User: The target is ribosome-associated translation inhibitor RaiA, from the DPANN group.

Target sequence: MGIIYNRLKDLNAAETQEIKRLTEIAYEKFLRDFKKSKLIVDVHKFEKLGARAKYSIHLRLEDPSILLTAEEADWELPKALHKTIANLEEEVRKKVKKEISGKSGPKPFLE

Starting binder: DYISIEEALRELIRLLRRNARYFDPEDAEFYIGALEQMLEEREAGRANEESDEKVRAFARMLARDAKKAPEVYSVLRRFLNQ

Folding the sequences together gives this model.
Amino acid sequence: MGIIYNRLKDLNAAETQEIKRLTEIAYEKFLRDFKKSKLIVDVHKFEKLGARAKYSIHLRLEDPSILLTAEEADWELPKALHKTIANLEEEVRKKVKKEISGKSGPKPFLE
Amino acid sequence: DYISIEEALRELIRLLRRNARYFDPEDAEFYIGALEQMLEEREAGRANEESDEKVRAFARMLARDAKKAPEVYSVLRRFLNQ
């Protein structure tokens, strides 16, 4: 049931908009396979005073049947975000493939 | 053996300095500075659940970058697994 965002307070407007834009696109794809799912987005921006920031993105896809997570970090927010989304999408693909095969059990696994 | 968050922060700072050769120099400097800042904040009385989670998230991030630095990685694993 939607997307939940945590720890956006330390981000500027452009960073926040980019996170929302990309996670909304990813969530629409996830809903095709998990219609009751919610996506939890947790962002940590680590800064040394007056220095560059490093971003850690944690994504959790929760559905009554599944719990999938991905976590990646990068010095560039778009890179951290794309990496985390890609990893979560791969976890979803693996889970969907297993569930398609599982619908053949107790029938024979797609032999 | 339990390790407190403050002990973990102090040990990580010490070990990162000793093992800086395993990291990009700018990365090591960043990690040390960020850890020092978190420790300072906690010692100044801002040790709370939000800070605890921030340290754990930082530790998970550092662990991905510290796999080739055995002493640093060992402390991170001990801290994260307790």

Nothing here is measured: all structures and effects on binding are computed predictions.

What does the binder mutant E29->W/K54->L/R64->H do?

Reply: Computed binding goes down sharply. Binder E29 and R64 form salt bridges with target K48 and E71, and both are lost, although W29 rests against target K48 and L54 keeps the contact with target F46. The blame can't be divided among the substitutions. The start remains the working design, which changes only when a mutant outranks it.

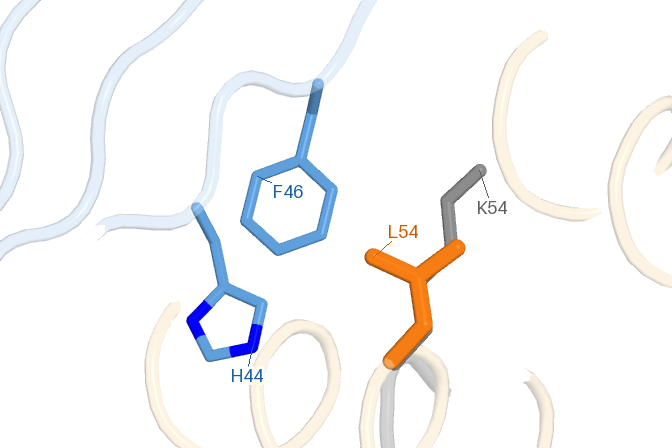
K54->L near target H44 and F46, with the old side chain gray, the new one orange and target residues blue. Each close-up shows one of several predicted models, with close polar atoms joined by dashes; the discussion ignores those that don't recur across predictions.

User: What about Y31->I, in the binder's second helix?

Reply: It ranks lower. The tyrosine hydrogen-bonds to target K54, whereas isoleucine, shorter and without a hydroxyl, finds no lasting partner.

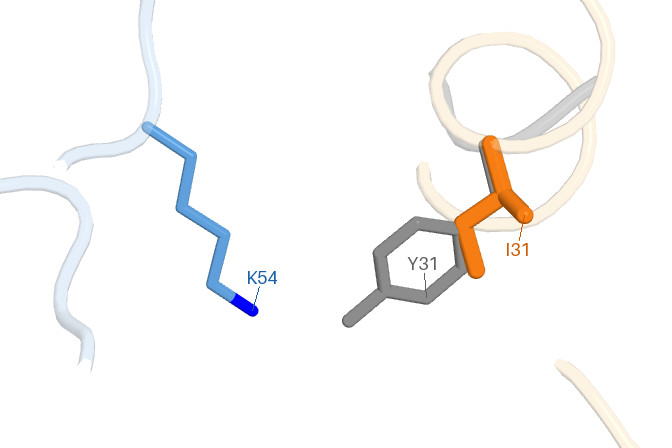
Y31->I beside target K54.

User: And R60->K, in the third helix?

Reply: This is expected to be a weaker binder. Arginine lies against target E71 and forms a salt bridge with it, while lysine only grazes it. Despite new salt bridges elsewhere, charge alone seems a poor replacement for arginine's reach and broad guanidinium group.

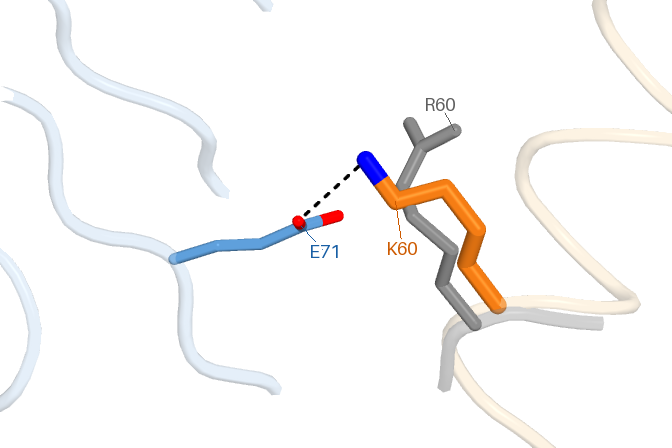
R60->K beside target E71.

User: How does Q37->E fare?

Reply: Computed binding is essentially unchanged. Either side chain only brushes target E47, K48 and L49, so the added charge has little to act on. The working design keeps Q37.

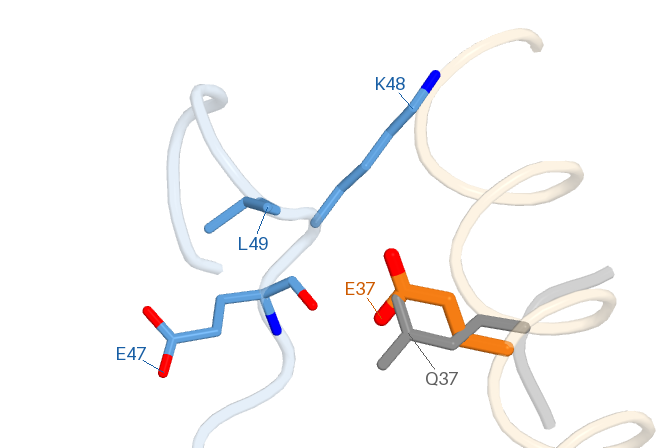
Q37->E near target E47, K48 and L49.

User: What happens with E26->A?

Reply: It ranks about level and is not carried forward. Glutamate and alanine both sit at the fringe of target R52. Binder E53 loses its salt bridge to target R7, at no apparent cost.

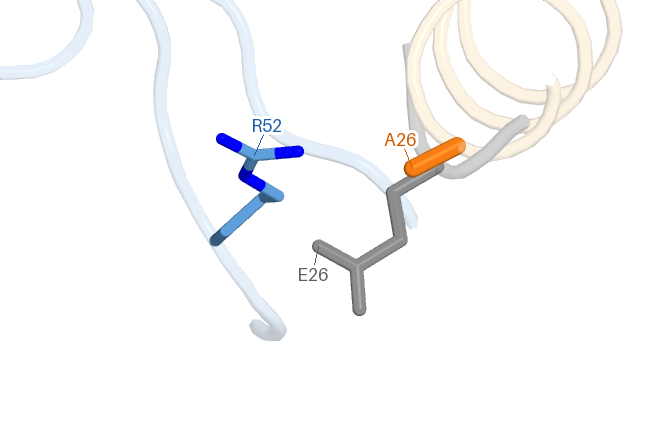
E26->A near target R52.

User: What about D27->T/F58->H?

Reply: The pair is computed to be highly unfavorable. It removes the acid that pairs with target R52 and puts a more polar ring where phenylalanine meets target F46. The prediction no longer settles on a reliable pose, so the new contacts are unknown.

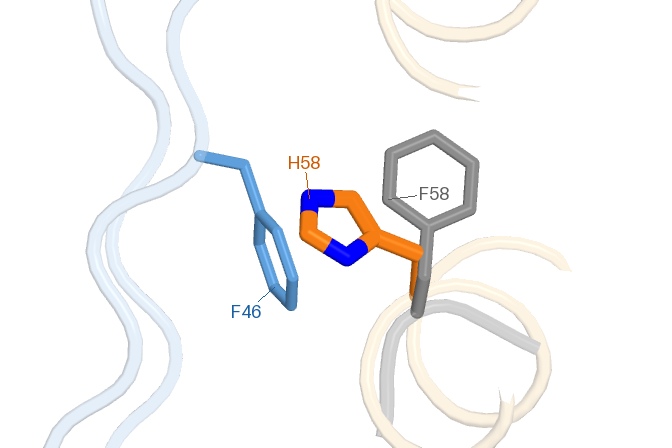
F58->H near target F46, with the mutant laid onto the earlier design's pose.

User: And A57->L/F58->V?

Reply: It ranks far lower, again without a trustworthy pose. Binder A57 sits against target H44, and F58 against target F46. Enlarging one while shrinking the other may spoil the fit along this target strand.

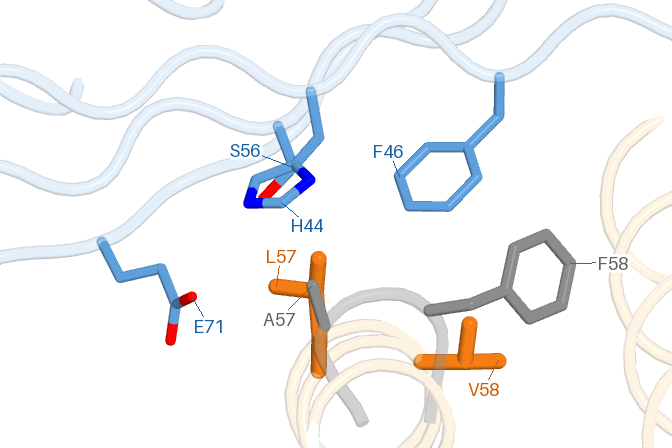
A57->L/F58->V with target H44, F46, S56 and E71.

User: What does E26->L/D27->E/E53->F do?

Reply: Computed binding goes down. L26 has no stable contact, and the longer E27 gives up the salt bridge with target R52, merely skimming target W75. F53 trades a salt bridge with target R7 for packing on target R7 and H44. The new packing apparently doesn't repay the losses.

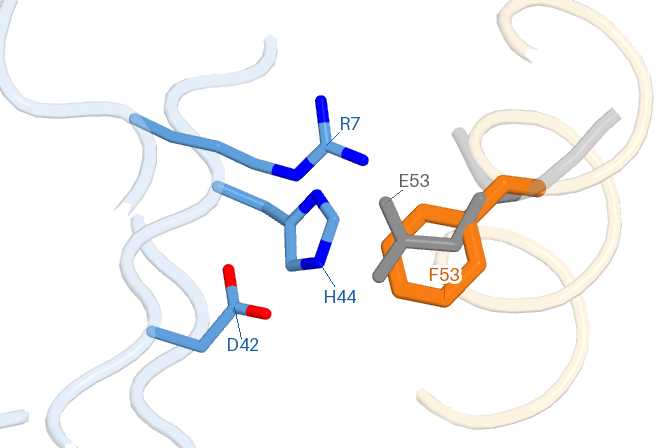
E53->F with target R7, D42 and H44.

User: How about F58->L alone?

Reply: A weaker binder is expected. Leucine still meets target F46, but other contacts shift: binder D27 switches from target R52 to target K54, and binder F30 leaves target E47 and K48. The aromatic ring probably seats the binder in a way leucine cannot.

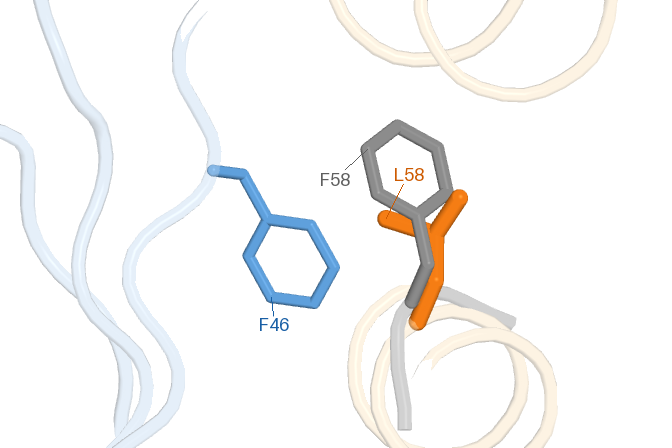
F58->L beside target F46.

User: And R60->I?

Reply: Computed binding drops steeply. Short, uncharged isoleucine hardly reaches target E71, losing both the packing and the salt bridge. A new hydrogen bond from binder R64 to that residue's backbone doesn't compensate.

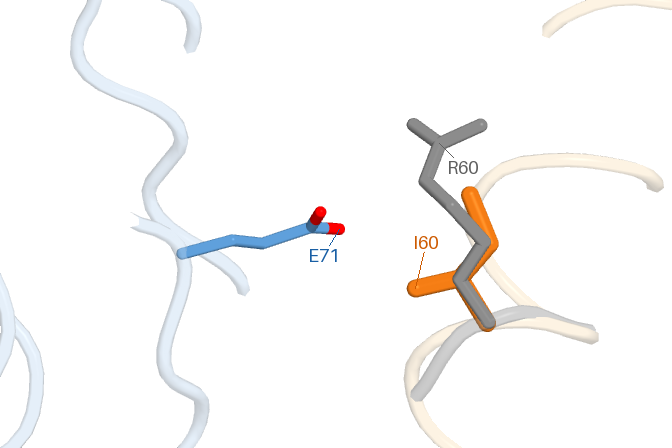
R60->I beside target E71.

User: What is the effect of M61->E?

Reply: It is computed to be strongly unfavorable. Methionine nestles among target F46, K54 and A73, and with glutamate no dependable pose emerges. Burying a carboxylate in this largely nonpolar spot, near acidic target E71, is a likely cause.

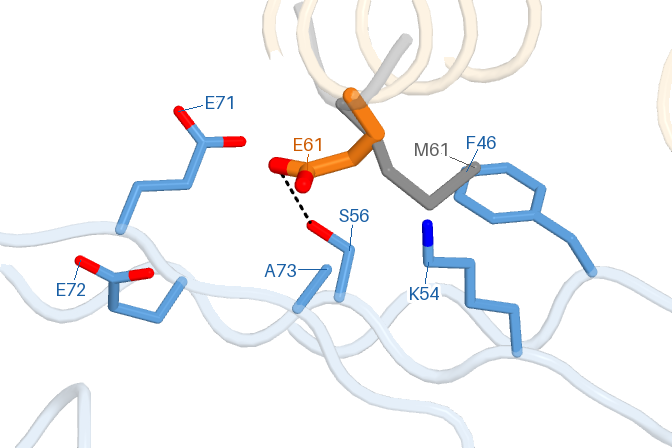
M61->E with target F46, K54, S56, E71, E72 and A73.

User: What about F30->V?

Reply: This mutant ranks higher and becomes the working design. Phenylalanine spreads across target F46, E47, K48, K54 and W75, while valine keeps only W75. Binder Y31, however, now packs against target K54 and W75, so the smaller residue may let its neighbor settle closer.

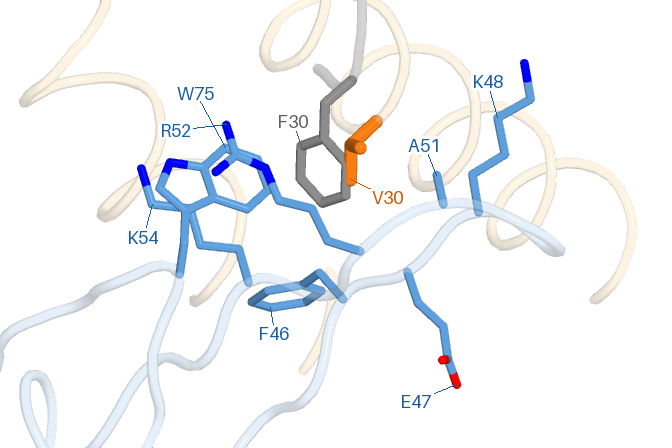
F30->V with target F46, E47, K48, A51, R52, K54 and W75.

User: How does Q37->R/A57->D do?

Reply: It ranks much lower. R37 gains a salt bridge with target E47, and D57 hydrogen-bonds to target H44 and S56. But D57 also brings a negative charge against target F46 and close to target E71, and binder E50 loses its salt bridge to target R7. Repulsion and the cost of shedding water may outweigh the new bonds.

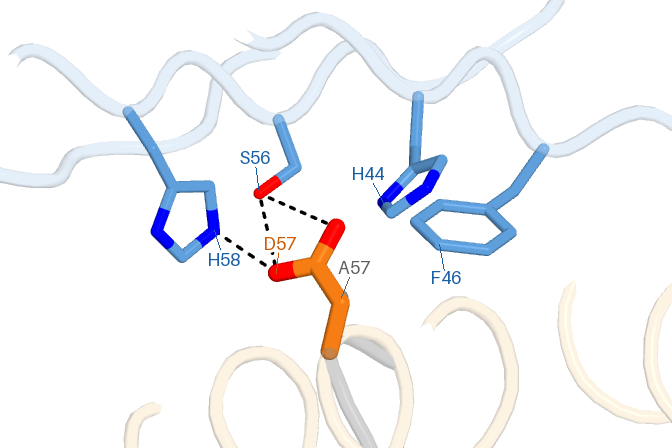
A57->D with target H44, F46, S56 and H58.

User: And V30->F/A34->I?

Reply: Computed binding goes up, making this the working design. The restored F30 covers target F46, R52, K54 and W75. Where alanine scarcely reaches the target, I34 packs against F46, E47 and K48. Binder Q37 also gains a hydrogen bond to the target E47 backbone, though binder E29 lets go of target K48.

This mutant differs from the start only by A34->I, so its advantage over the start belongs to isoleucine, probably because it fills empty space.

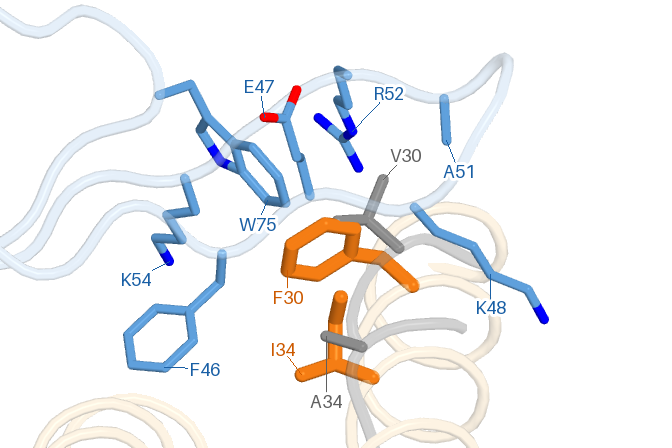
V30->F/A34->I with target F46, E47, K48, A51, R52, K54 and W75.

User: What happens with E26->I/F58->I?

Reply: It is expected to be a far weaker binder. I26 makes no lasting contact. I58 still touches target F46, but binder D27 and Y31 lose their bonds to target R52 and K54. Given the earlier single substitutions, position 58 is the likelier cause.

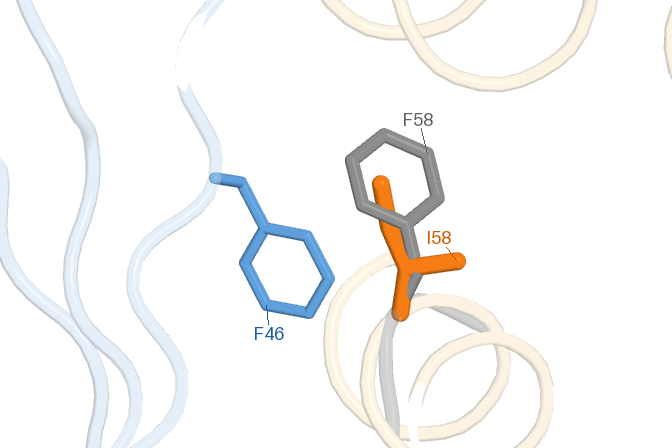
F58->I beside target F46.

User: What about F58->L/R60->G/R64->F?

Reply: Computed binding falls a long way. L58 stays on target F46, but neither G60 nor F64 engages the target, so the arginine salt bridges to target E71 vanish. Substitutions at 58 and 60 have already ranked lower alone, leaving the share of R64 unclear.

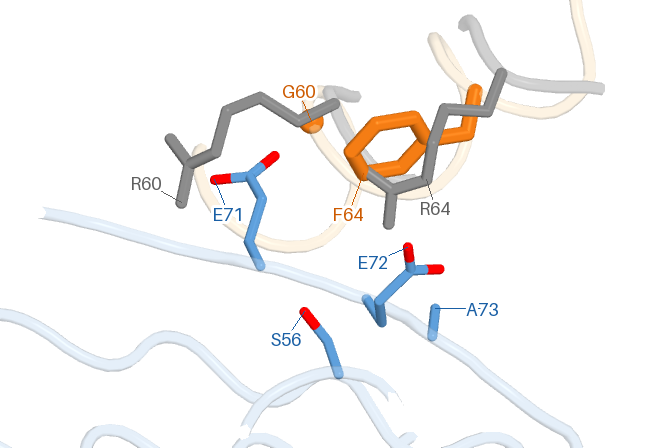
R60->G/R64->F with target S56, E71, E72 and A73.

User: And E36->Q/K54->H/A57->V?

Reply: The combination is computed to be favorable and is the new working design. Binder K54 simply rests on target H44 and F46. Histidine keeps those contacts and adds hydrogen bonds to target R7 and H44, while removing a positive charge near that arginine. V57 extends alanine's contact with target H44 to F46, and binder E50 pairs with target R7. Position 36 stays clear of the target, so 54 and 57 are the likelier contributors, though neither is tested alone.

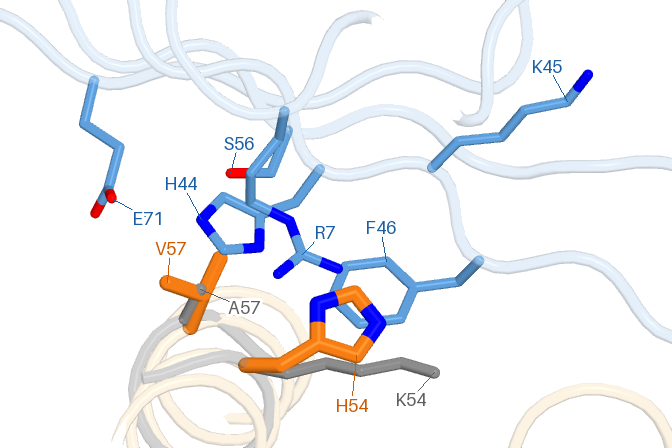
K54->H/A57->V with target R7, H44, K45, F46, S56 and E71.

User: What does H54->Y/F58->L do?

Reply: It ranks lower. Y54 keeps the packing on target R7, H44 and F46, but exchanges histidine's hydrogen bonds for one to target D10. L58 still meets target F46, while binder Q37 loses its backbone bond. Since F58->L is unfavorable by itself, tyrosine isn't necessarily responsible.

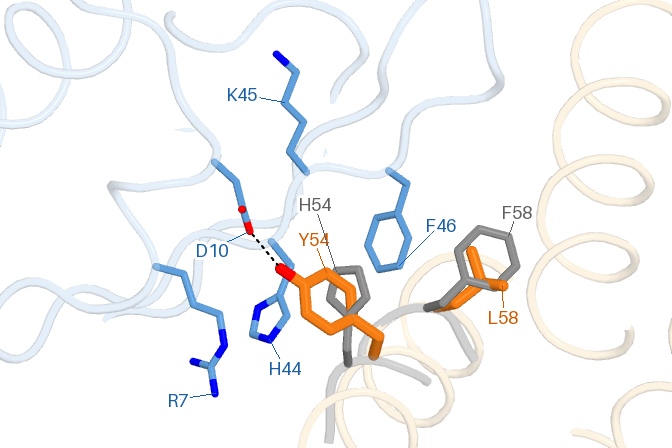
H54->Y/F58->L with target R7, D10, H44, K45 and F46.

User: How about I34->W/Q37->N/V57->Y?

Reply: A much weaker binder is expected. W34 touches target F46 but no longer E47 or K48, and the shorter N37 misses the target E47 backbone. Y57 leaves target F46, lying on target H44 and H58 instead, and binder D27 loses its salt bridge with target R52. The large rings may be too bulky for these spaces.

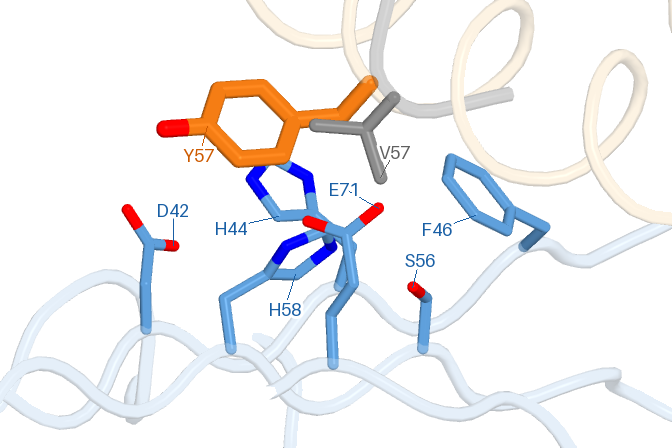
V57->Y with target D42, H44, F46, S56, H58 and E71.

User: Which design comes out best overall?

Reply: The one carrying A34->I/E36->Q/K54->H/A57->V, which ranks far above the start and has a confidently predicted interface.

Its sequence is: DYISIEEALRELIRLLRRNARYFDPEDAEFYIGILQQMLEEREAGRANEESDEHVRVFARMLARDAKKAPEVYSVLRRFLNQ

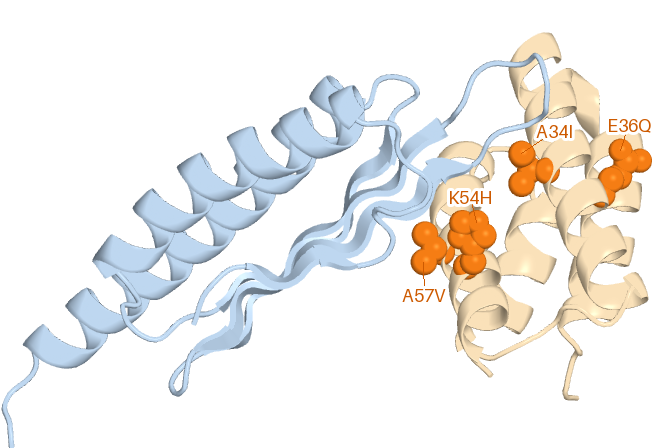
The whole final complex, with the target pale blue, the binder pale orange and side chains that differ from the start as orange spheres.

User: What does this target want from a binder?

Reply: The predictions favor a snug nonpolar cluster around target F46, supplied by the binder's second and third helices: aromatic F58, flexible M61, and branched I34 and V57. Binder F30 joins this cluster and reaches target W75, although valine ranks higher there when position 34 is alanine.

Around that core, they favor matched polar partners. Binder R60 pairs with target E71, where arginine outranks lysine, and binder R64 joins it. Binder Y31 and D65 engage target K54, and binder D27 pairs with target R52. Binder H54 hydrogen-bonds to target R7 and H44, with binder E50 also on R7, while binder Q37 reaches the target E47 backbone. Binder positions 26 and 37 each tolerate the one substitution tried there alone.

The predictions argue against replacing binder F58, R60 or Y31, and against an acid at 61. Less certainly, since these come in combinations, they disfavor an acid at 57 and bulky aromatics at 34 or 57.